Researcher: The target is a helix-turn-helix domain protein from Pseudovibrio: MEDNVPTPELEPEQTQPRAILDGWMTRAELAKELGVCVDTLGRWQTMRIGPPCVRTGRRVFYRRASVIEWLKQKEIRENRISNL

The starting antibody Fv is: VH: QVQLVQSGAEVKKPGASVKVSCKASGYTFTDALIHWVRQAPGQGLEWMGTIDPKDGLTNYAQKFQGRVSMTRDTSTSTVYMELSSLRYEDTAVYYCARHPLGPYTDDTPPNPLRLDYWGQGTLVTVSS VL: QSVLTQPASVSGSPGQSITISCTGTSSDVENLDSVSWYQQHPGKAPKLMIYEVSKRASGVSSRFSGSKSGNTASLTISGLQAEDEADYYCFSRAANNQNVFGGGTKLTVL

The predicted pose of the binder on its target:
């Protein structure tokens, strides 16, 4: 008599399954952090004005360090314009 | 049907500026990028830059950085290209061209680089 | 002078096949996976023929095909016809977030 739902398996958060992708974000994760839509990131990529990213298979990933650098470059450009 | 209609021919003196318009119809204005491409008499095509009509962000060709400005007016579905400090070599036909976009998701690859509909062209002549 | 090199002209007789090449330098052209091809008749706006190397645009004859090998993309026109006489341009992504046209090829049908 074993028609019960499977016991929820506790997933140990401490055994991170993303060792290769540590420091990387999906498009959805970055969109959330930046406060923009996923569509916005895709349009930026097509225009080649957004943060650097890589596509593996069907997924797009952003390296956190590269996004931070991209933001720093945007800040420098905006400060040049604003300091008139 | 998709249509890009540009403003009429212009004659300008060296040092002046010109602003060319491109009115889009037959599609949702924010569902495509607009590129500007020019062609000097007897010469090839030259890419000038791209504007996203949704937010007004631009990517300019390095050659024109500092002299070109691309803007849009969403209420009239119109994009504009302004080229300043005109020189004789800026005499050309200026085209706008549509680069269609699909909706993006986590899995959407970048839209292909393709210019599927073009305006009729606007002749700008720089003459003293 | 373009970072995408095309022959200045090519010619062929009706019914023949011809190929127009578009060659990039590896340092200035990221790769040729983004190549599109445009046909332009005199006095007319360009018309999209091929995109992403080998995909035909809507309404374009199957006589037009595209391919690439190494740093060279190719447009092939089979069963050449008089109305194919035009200028042809390749267009690609390039380094530093630029896009670039090839210098153009005049196709003459003899």
């Amino acid at each position: 008599m074993e028609d019960n739902v499977p016991t929820p398996e506790l997933e140990p958060e401490q055994t991170q399954p993303r060792a290769i992708l540590d420091g990387w974000m999906t498009r959805a994760e970055l969109a959330k952090e930046l406060g923009v839509c996923v569509d916005t990131l895709g349009r930026w990529q097509t225009m080649r004005i957004g943060p650097p990213c890589v596509r593996t298979g069907r997924r797009v990933f952003y390296r956190r360090a590269s996004v931070i650098e991209w933001l720093k470059q945007k800040e420098i450009r905006e400060n040049r314009i604003s300091n008139l | 049907q998709v249509q890009l209609v540009q403003s009429g021919a212009e004659v300008k003196k060296p040092g002046a500026s010109v602003k060319v318009s491109c009115k889009a119809s037959g599609y949702t204005f924010t569902d495509a990028l607009i590129h500007w491409v020019r062609q000097a008499p007897g010469q090839g095509l030259e890419w000038m830059g791209t504007i996203d009509p949704k937010d007004g962000l631009t990517n300019y060709a390095q050659k024109f950085q500092g002299r070109v400005s691309m803007t849009r007016d969403t209420s009239t579905s119109t994009v504009y290209m302004e080229l300043s400090s005109l020189r004789y070599e800026d005499t050309a036909v200026y085209y706008c061209a549509r680069h269609p976009l699909g909706p993006y998701t986590d899995d959407t690859p970048p839209n292909p680089l393709r210019l599927d509909y073009w305006g009729q062209g606007t002749l700008v002549t720089v003459s003293s | 002078q373009s970072v995408l090199t095309q022959p200045a002209s090519v010619s062929g007789s009706p019914g023949q096949s011809i190929t127009i090449s578009c060659t990039g330098t590896s340092s200035d052209v990221e790769n040729l996976d983004s190549v599109s091809w445009y046909q332009q008749h005199p006095g007319k706006a360009p018309k999209l023929m091929i995109y992403e190397v080998s995909k035909r645009a809507s309404g374009v004859s199957s006589r037009f095909s595209g391919s690439k090998s190494g740093n060279t993309a190719s447009l092939t026109i089979s069963g050449l016809q008089a109305e194919d006489e035009a200028d042809y341009y390749c267009f690609s992504r390039a380094a530093n977030n630029q896009n670039v046209f090839g210098g153009g090829t005049k196709l003459t049908v003899l």

Modeller: Every structure and binding effect here is a computational prediction, not a measurement.

Researcher: Numbering each chain sequentially, what does light A94Q do to binding?

Modeller: Neutral, by prediction. Light 94 hydrogen-bonds to target R48 through its backbone, which glutamine supplies just as alanine does. The starting design remains the incumbent.

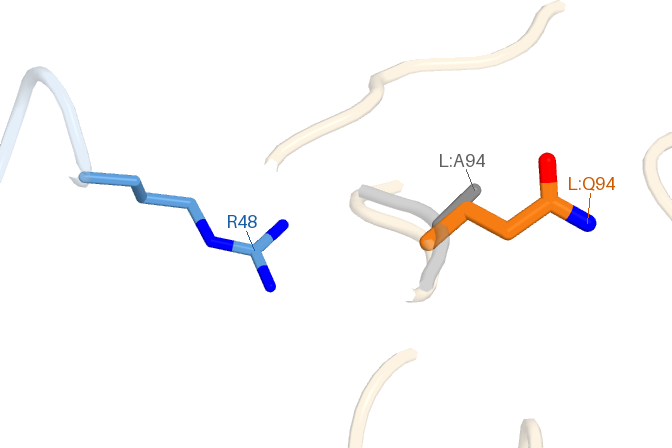
Light A94Q beside target R48, with the old side chain gray, the new one orange and the target blue. Each close-up shows one of several predicted models, with close polar atoms joined by dashes; some don't hold up in repeat predictions, and the text doesn't count them.

Researcher: Does heavy P109W/light R93T reduce the hold on the target?

Modeller: No, the predicted hold becomes firmer, making this the incumbent. Proline rests on target R55, while the larger tryptophan covers strand residues V54, R55 and V60. Threonine keeps the packing against target R48 without arginine's like charge. Broader packing or less repulsion could explain the gain, but this round cannot separate them.

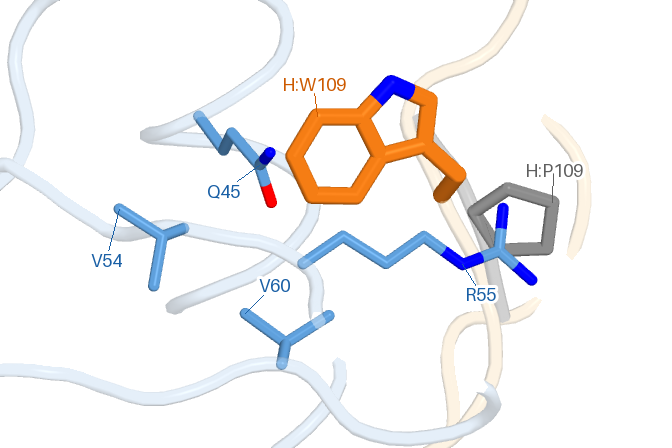
Heavy P109W with target Q45, V54, R55 and V60.

Researcher: Would heavy D52E bind more weakly than the incumbent, or more strongly?

Modeller: More weakly, the prediction says. Glutamate keeps aspartate's salt bridge to target R43 and its contact with M47, and also leans on R43. The contacts don't explain the loss, though the longer side chain may fit less comfortably against this helix.

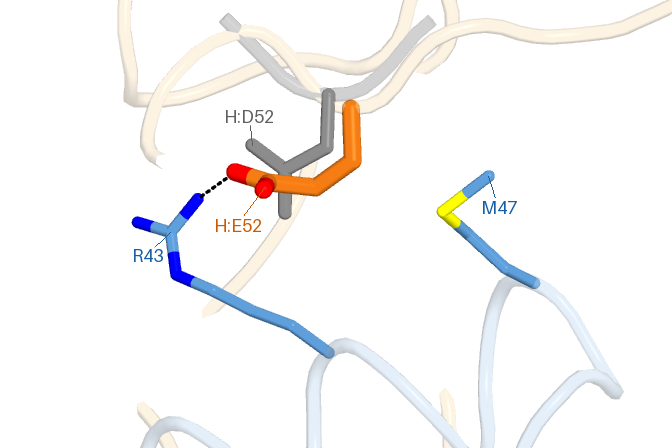
Heavy D52E with target R43 and M47.

Researcher: What's the effect of heavy N59W/D107L?

Modeller: Negative for predicted binding. In CDR-H2, tryptophan trades asparagine's hydrogen bond to the target M47 backbone for packing against I49. In CDR-H3, leucine lies against target R58 and R59, which aspartate only grazes. Losing the bond may be costly, as may removing an acid near two arginines.

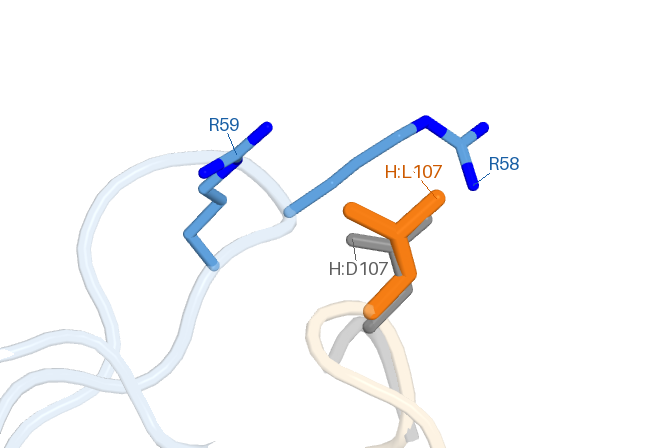
Heavy D107L with target R58 and R59.

Researcher: Does heavy L101Y/P110R loosen the hold?

Modeller: Yes, the modelled hold is reduced. Leucine touches target R43 and T46, while tyrosine keeps only R43. Proline sits against target Q45 and T46, but arginine finds no steady partner, perhaps because its charge suits this arginine-rich surface poorly. Hydrogen bonds elsewhere rearrange too, so neither mutation can be singled out.

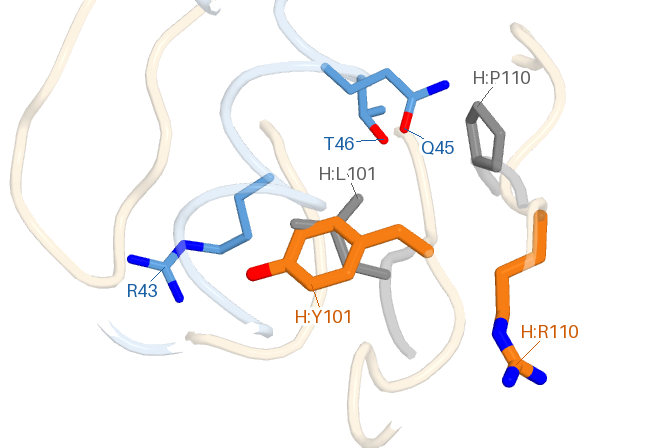
Heavy L101Y/P110R with target R43, Q45 and T46.

Researcher: Would heavy D107N be weaker or stronger?

Modeller: Probably neither; predicted binding is roughly equal, so the incumbent stays. Asparagine packs against target R58 and hydrogen-bonds to R59, where aspartate hardly reaches either. The charge seems dispensable in this design, and the added contacts bring no clear benefit.

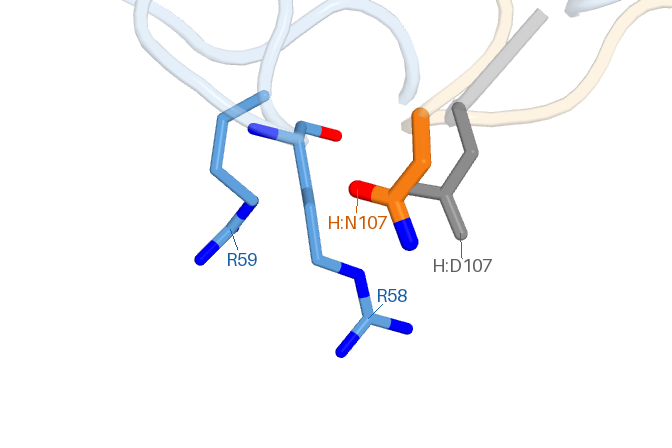
Heavy D107N with target R58 and R59.

Researcher: And the effect of heavy P110D?

Modeller: Positive, as computed, and it joins the incumbent. Proline's packing against target Q45 and T46 gives way to a hydrogen bond with T46. Heavy Y104 also regains a bond to the target G42 backbone, and heavy W109 reaches target C53. A small hydrogen-bond acceptor with a negative charge plausibly suits this basic neighbourhood.

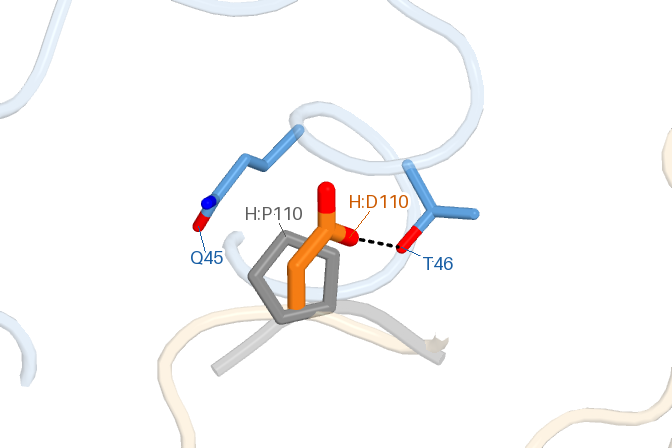
Heavy P110D with target Q45 and T46.

Researcher: Does heavy D55L/light T93R/light N99D weaken the hold?

Modeller: No, the predicted hold is about the same, and the incumbent stands. Heavy D55 only brushes target W44, whereas leucine rests on R43. Light R93 keeps threonine's packing against target R48 and adds a bond to the T46 backbone, but brings back the like charge. Light 99 scarcely meets target R48 either way. Gains and costs may cancel.

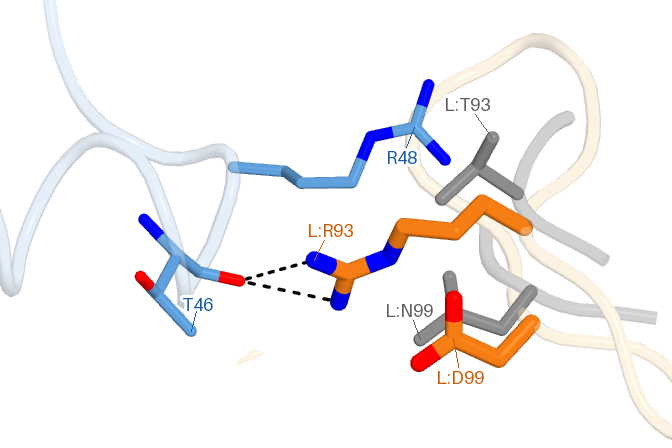
Light T93R/N99D with target T46 and R48.

Researcher: Would heavy D52F/N59D/H99Y bind more weakly or more strongly?

Modeller: Far more weakly, by prediction. Phenylalanine still touches target M47 but cannot form the R43 salt bridge. Heavy 59 loses its bond to the target M47 backbone and its contact with I49, while heavy L33 and T50 also lose target M47. Tyrosine sits against target T46, which histidine only skims, but that apparently cannot offset the disruption around CDR-H2.

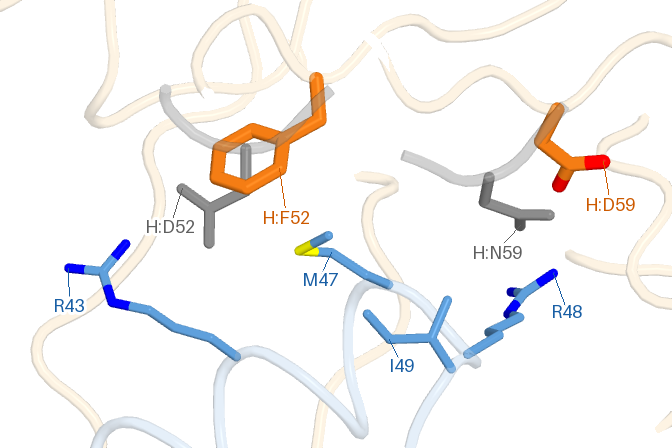
Heavy D52F/N59D with target R43, M47, R48 and I49.

Researcher: What does heavy T50Y/heavy Y104N/light N97D do to binding?

Modeller: The predicted effect is strongly negative. In the incumbent, heavy T50 touches target M47, heavy Y104 lies along the target helix from D39 to T46, and light N97 bonds to the target R48 backbone. The variant cannot be placed reliably, so its contacts are unknown. Crowding by the bulky tyrosine at heavy 50 is one guess.

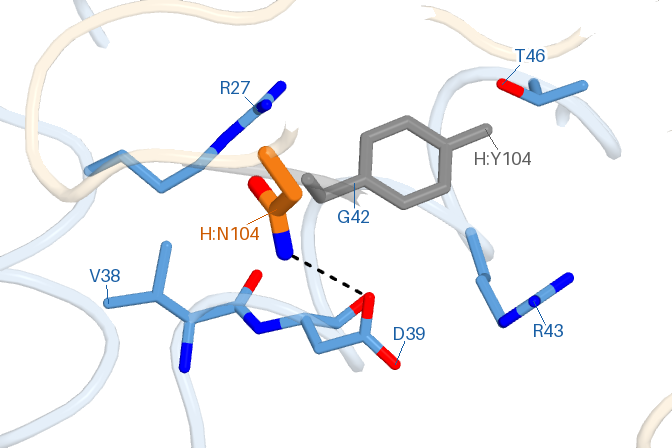
Heavy Y104N with target R27, V38, D39, G42, R43 and T46.

Researcher: Does heavy Y104N/light A94W reduce the hold?

Modeller: No, the modelled hold is essentially unaffected, and the incumbent stays. Tyrosine packs against target D39, G42 and R43, bonding to T46 and the G42 backbone. Asparagine keeps the G42 packing and bonds to D39, while heavy N111 gains a bond to target T46. Light 94 retains its backbone bond to target R48. This suggests that heavy Y104N alone does not explain the previous round's loss.

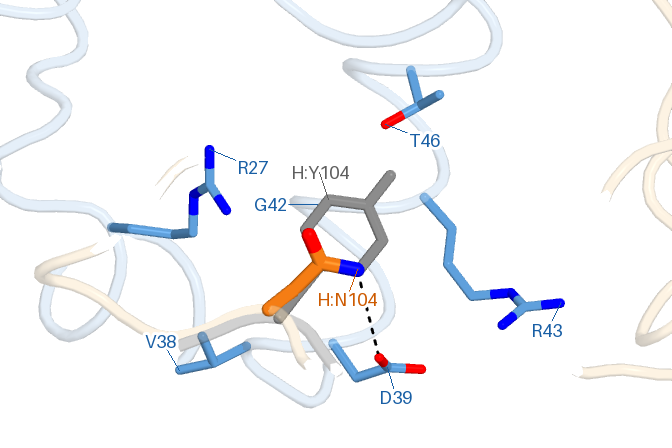
Heavy Y104N beside target R27, V38, D39, G42, R43 and T46.

Researcher: Is heavy Y104T weaker than the incumbent, or stronger?

Modeller: Roughly equal in the prediction, so tyrosine stays. Threonine gives up the bonds to target G42 and T46, but bonds to D39 and nestles against R27, V38, D39 and G42. Heavy N111 again picks up target T46. A smaller polar residue can apparently compensate for the missing ring.

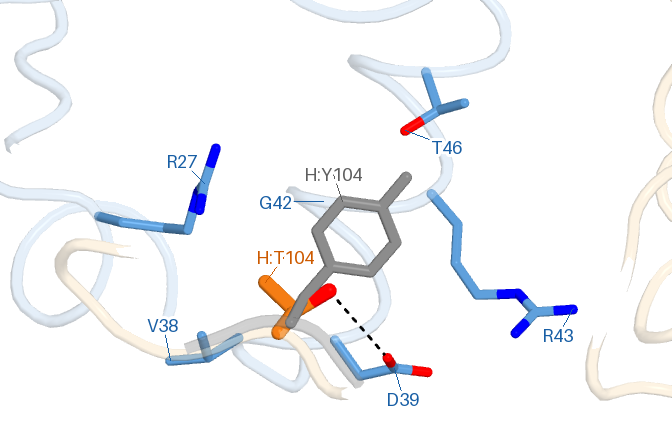
Heavy Y104T with target R27, V38, D39, G42, R43 and T46.

Researcher: What's the effect of heavy D52A/heavy D110T/light A94L?

Modeller: Strongly negative, as computed. Alanine touches target R43 and M47 but lacks the salt bridge. Threonine loses the bond to target T46 and only grazes Q45, and light 94 loses its backbone bond to target R48. Heavy D55 now pairs with target R43, seemingly too little to replace three polar links. Their separate costs are unknown.

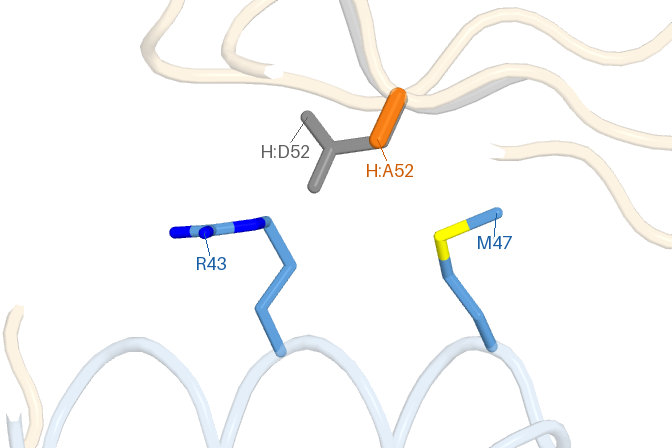
Heavy D52A with target R43 and M47.

Researcher: Does heavy D52Y/heavy T58M/light N99Y loosen the hold?

Modeller: Yes, the predicted hold is greatly reduced, and no trustworthy arrangement of the complex emerges. In the incumbent, heavy T58 hardly reaches target M47 and I49, and light N99 is equally marginal at target R48. Losing heavy D52's salt bridge to target R43 is therefore the natural suspect, though the other mutations could contribute.

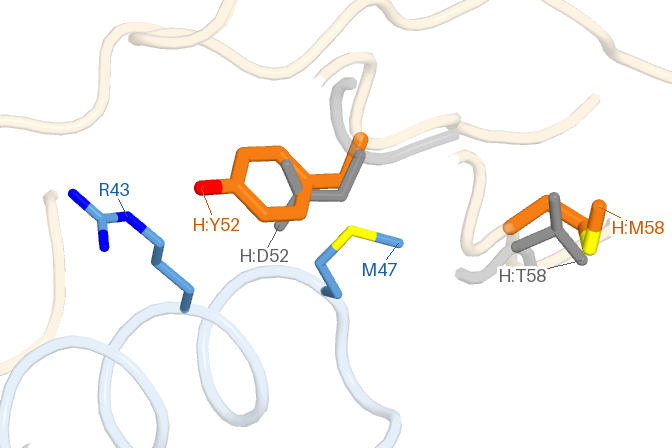
Heavy D52Y/T58M with target R43 and M47.

Researcher: Would heavy W109A/light N97S be weaker or stronger?

Modeller: Probably neither, by prediction, so the incumbent remains. Alanine gives up tryptophan's packing across target C53, V54, R55 and V60, along with a backbone bond to Q45. Serine keeps the bond to the target R48 backbone without asparagine's packing, and light N99 gains a bond to that arginine. The tryptophan may contribute less than its broad contact suggests, unless the light chain compensates.

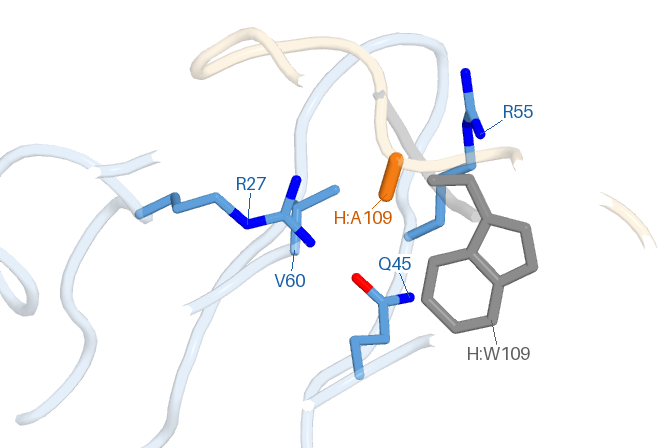
Heavy W109A with target R27, Q45, R55 and V60, the old binder overlaid on the new pose.

Researcher: What does heavy D55L/heavy W109P/light T93R do?

Modeller: Positive for predicted binding, and it becomes the incumbent. Leucine replaces aspartate's glancing contact at target W44 with packing against T40 and R43. Proline covers less strand than tryptophan but keeps target R55 and V60, and its backbone bonds to R27. Light R93 again bonds to the target T46 backbone, close to R48.

Heavy D107 and D110 also gain salt bridges to target R58 and R48 respectively, though heavy T105 and D106 lose hydrogen bonds. The R48 bridge may ease the repulsion from light R93. Heavy D55L/light T93R is neutral when combined with light N99D instead, so the benefit seems to depend on the combination.

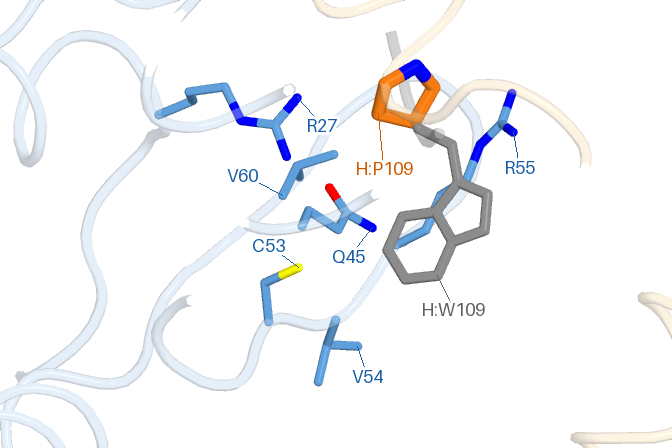
Heavy W109P with target R27, Q45, C53, V54, R55 and V60.

Researcher: Which design is best overall?

Modeller: The one from that round: VH: QVQLVQSGAEVKKPGASVKVSCKASGYTFTDALIHWVRQAPGQGLEWMGTIDPKLGLTNYAQKFQGRVSMTRDTSTSTVYMELSSLRYEDTAVYYCARHPLGPYTDDTPDNPLRLDYWGQGTLVTVSS VL: QSVLTQPASVSGSPGQSITISCTGTSSDVENLDSVSWYQQHPGKAPKLMIYEVSKRASGVSSRFSGSKSGNTASLTISGLQAEDEADYYCFSRAANNQNVFGGGTKLTVL

Heavy P109 and light R93 are back to their starting identities, leaving heavy D55L/P110D as the only differences. It is predicted to bind far better than the start, with moderate confidence in the modelled interface.

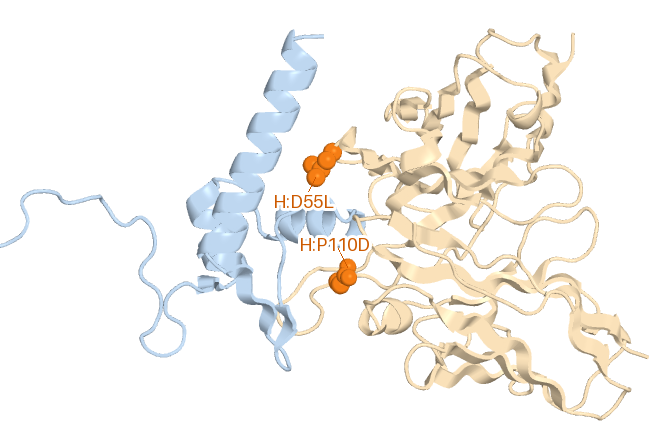
The final complex, with the target pale blue, the binder pale orange and heavy D55L/P110D as orange spheres.

Researcher: What does this target want from a binder?

Modeller: The predictions favor a grip on the target helix around R43, T46 and M47 and on the following loop at R48 and I49. That means aspartate at heavy 52 to pair with target R43, and another at heavy 110 to reach target T46 and R48. The best design surrounds these with packing from heavy L33, T50, L55, L57 and L101, while heavy N59 and light N97 offer neutral polar side chains to the target backbone.

There is more freedom at heavy 104, which accepts smaller polar residues, and at heavy 107, which accepts asparagine. Heavy 109 and light 94 tolerate quite different sizes in some combinations.

The predictions argue most against replacing heavy D52, since every variant that does so fares worse, even with glutamate alone. More tentatively, because these mutations come with others, they disfavor replacing heavy N59, putting tyrosine at heavy 50 or 101, and putting arginine at heavy 110.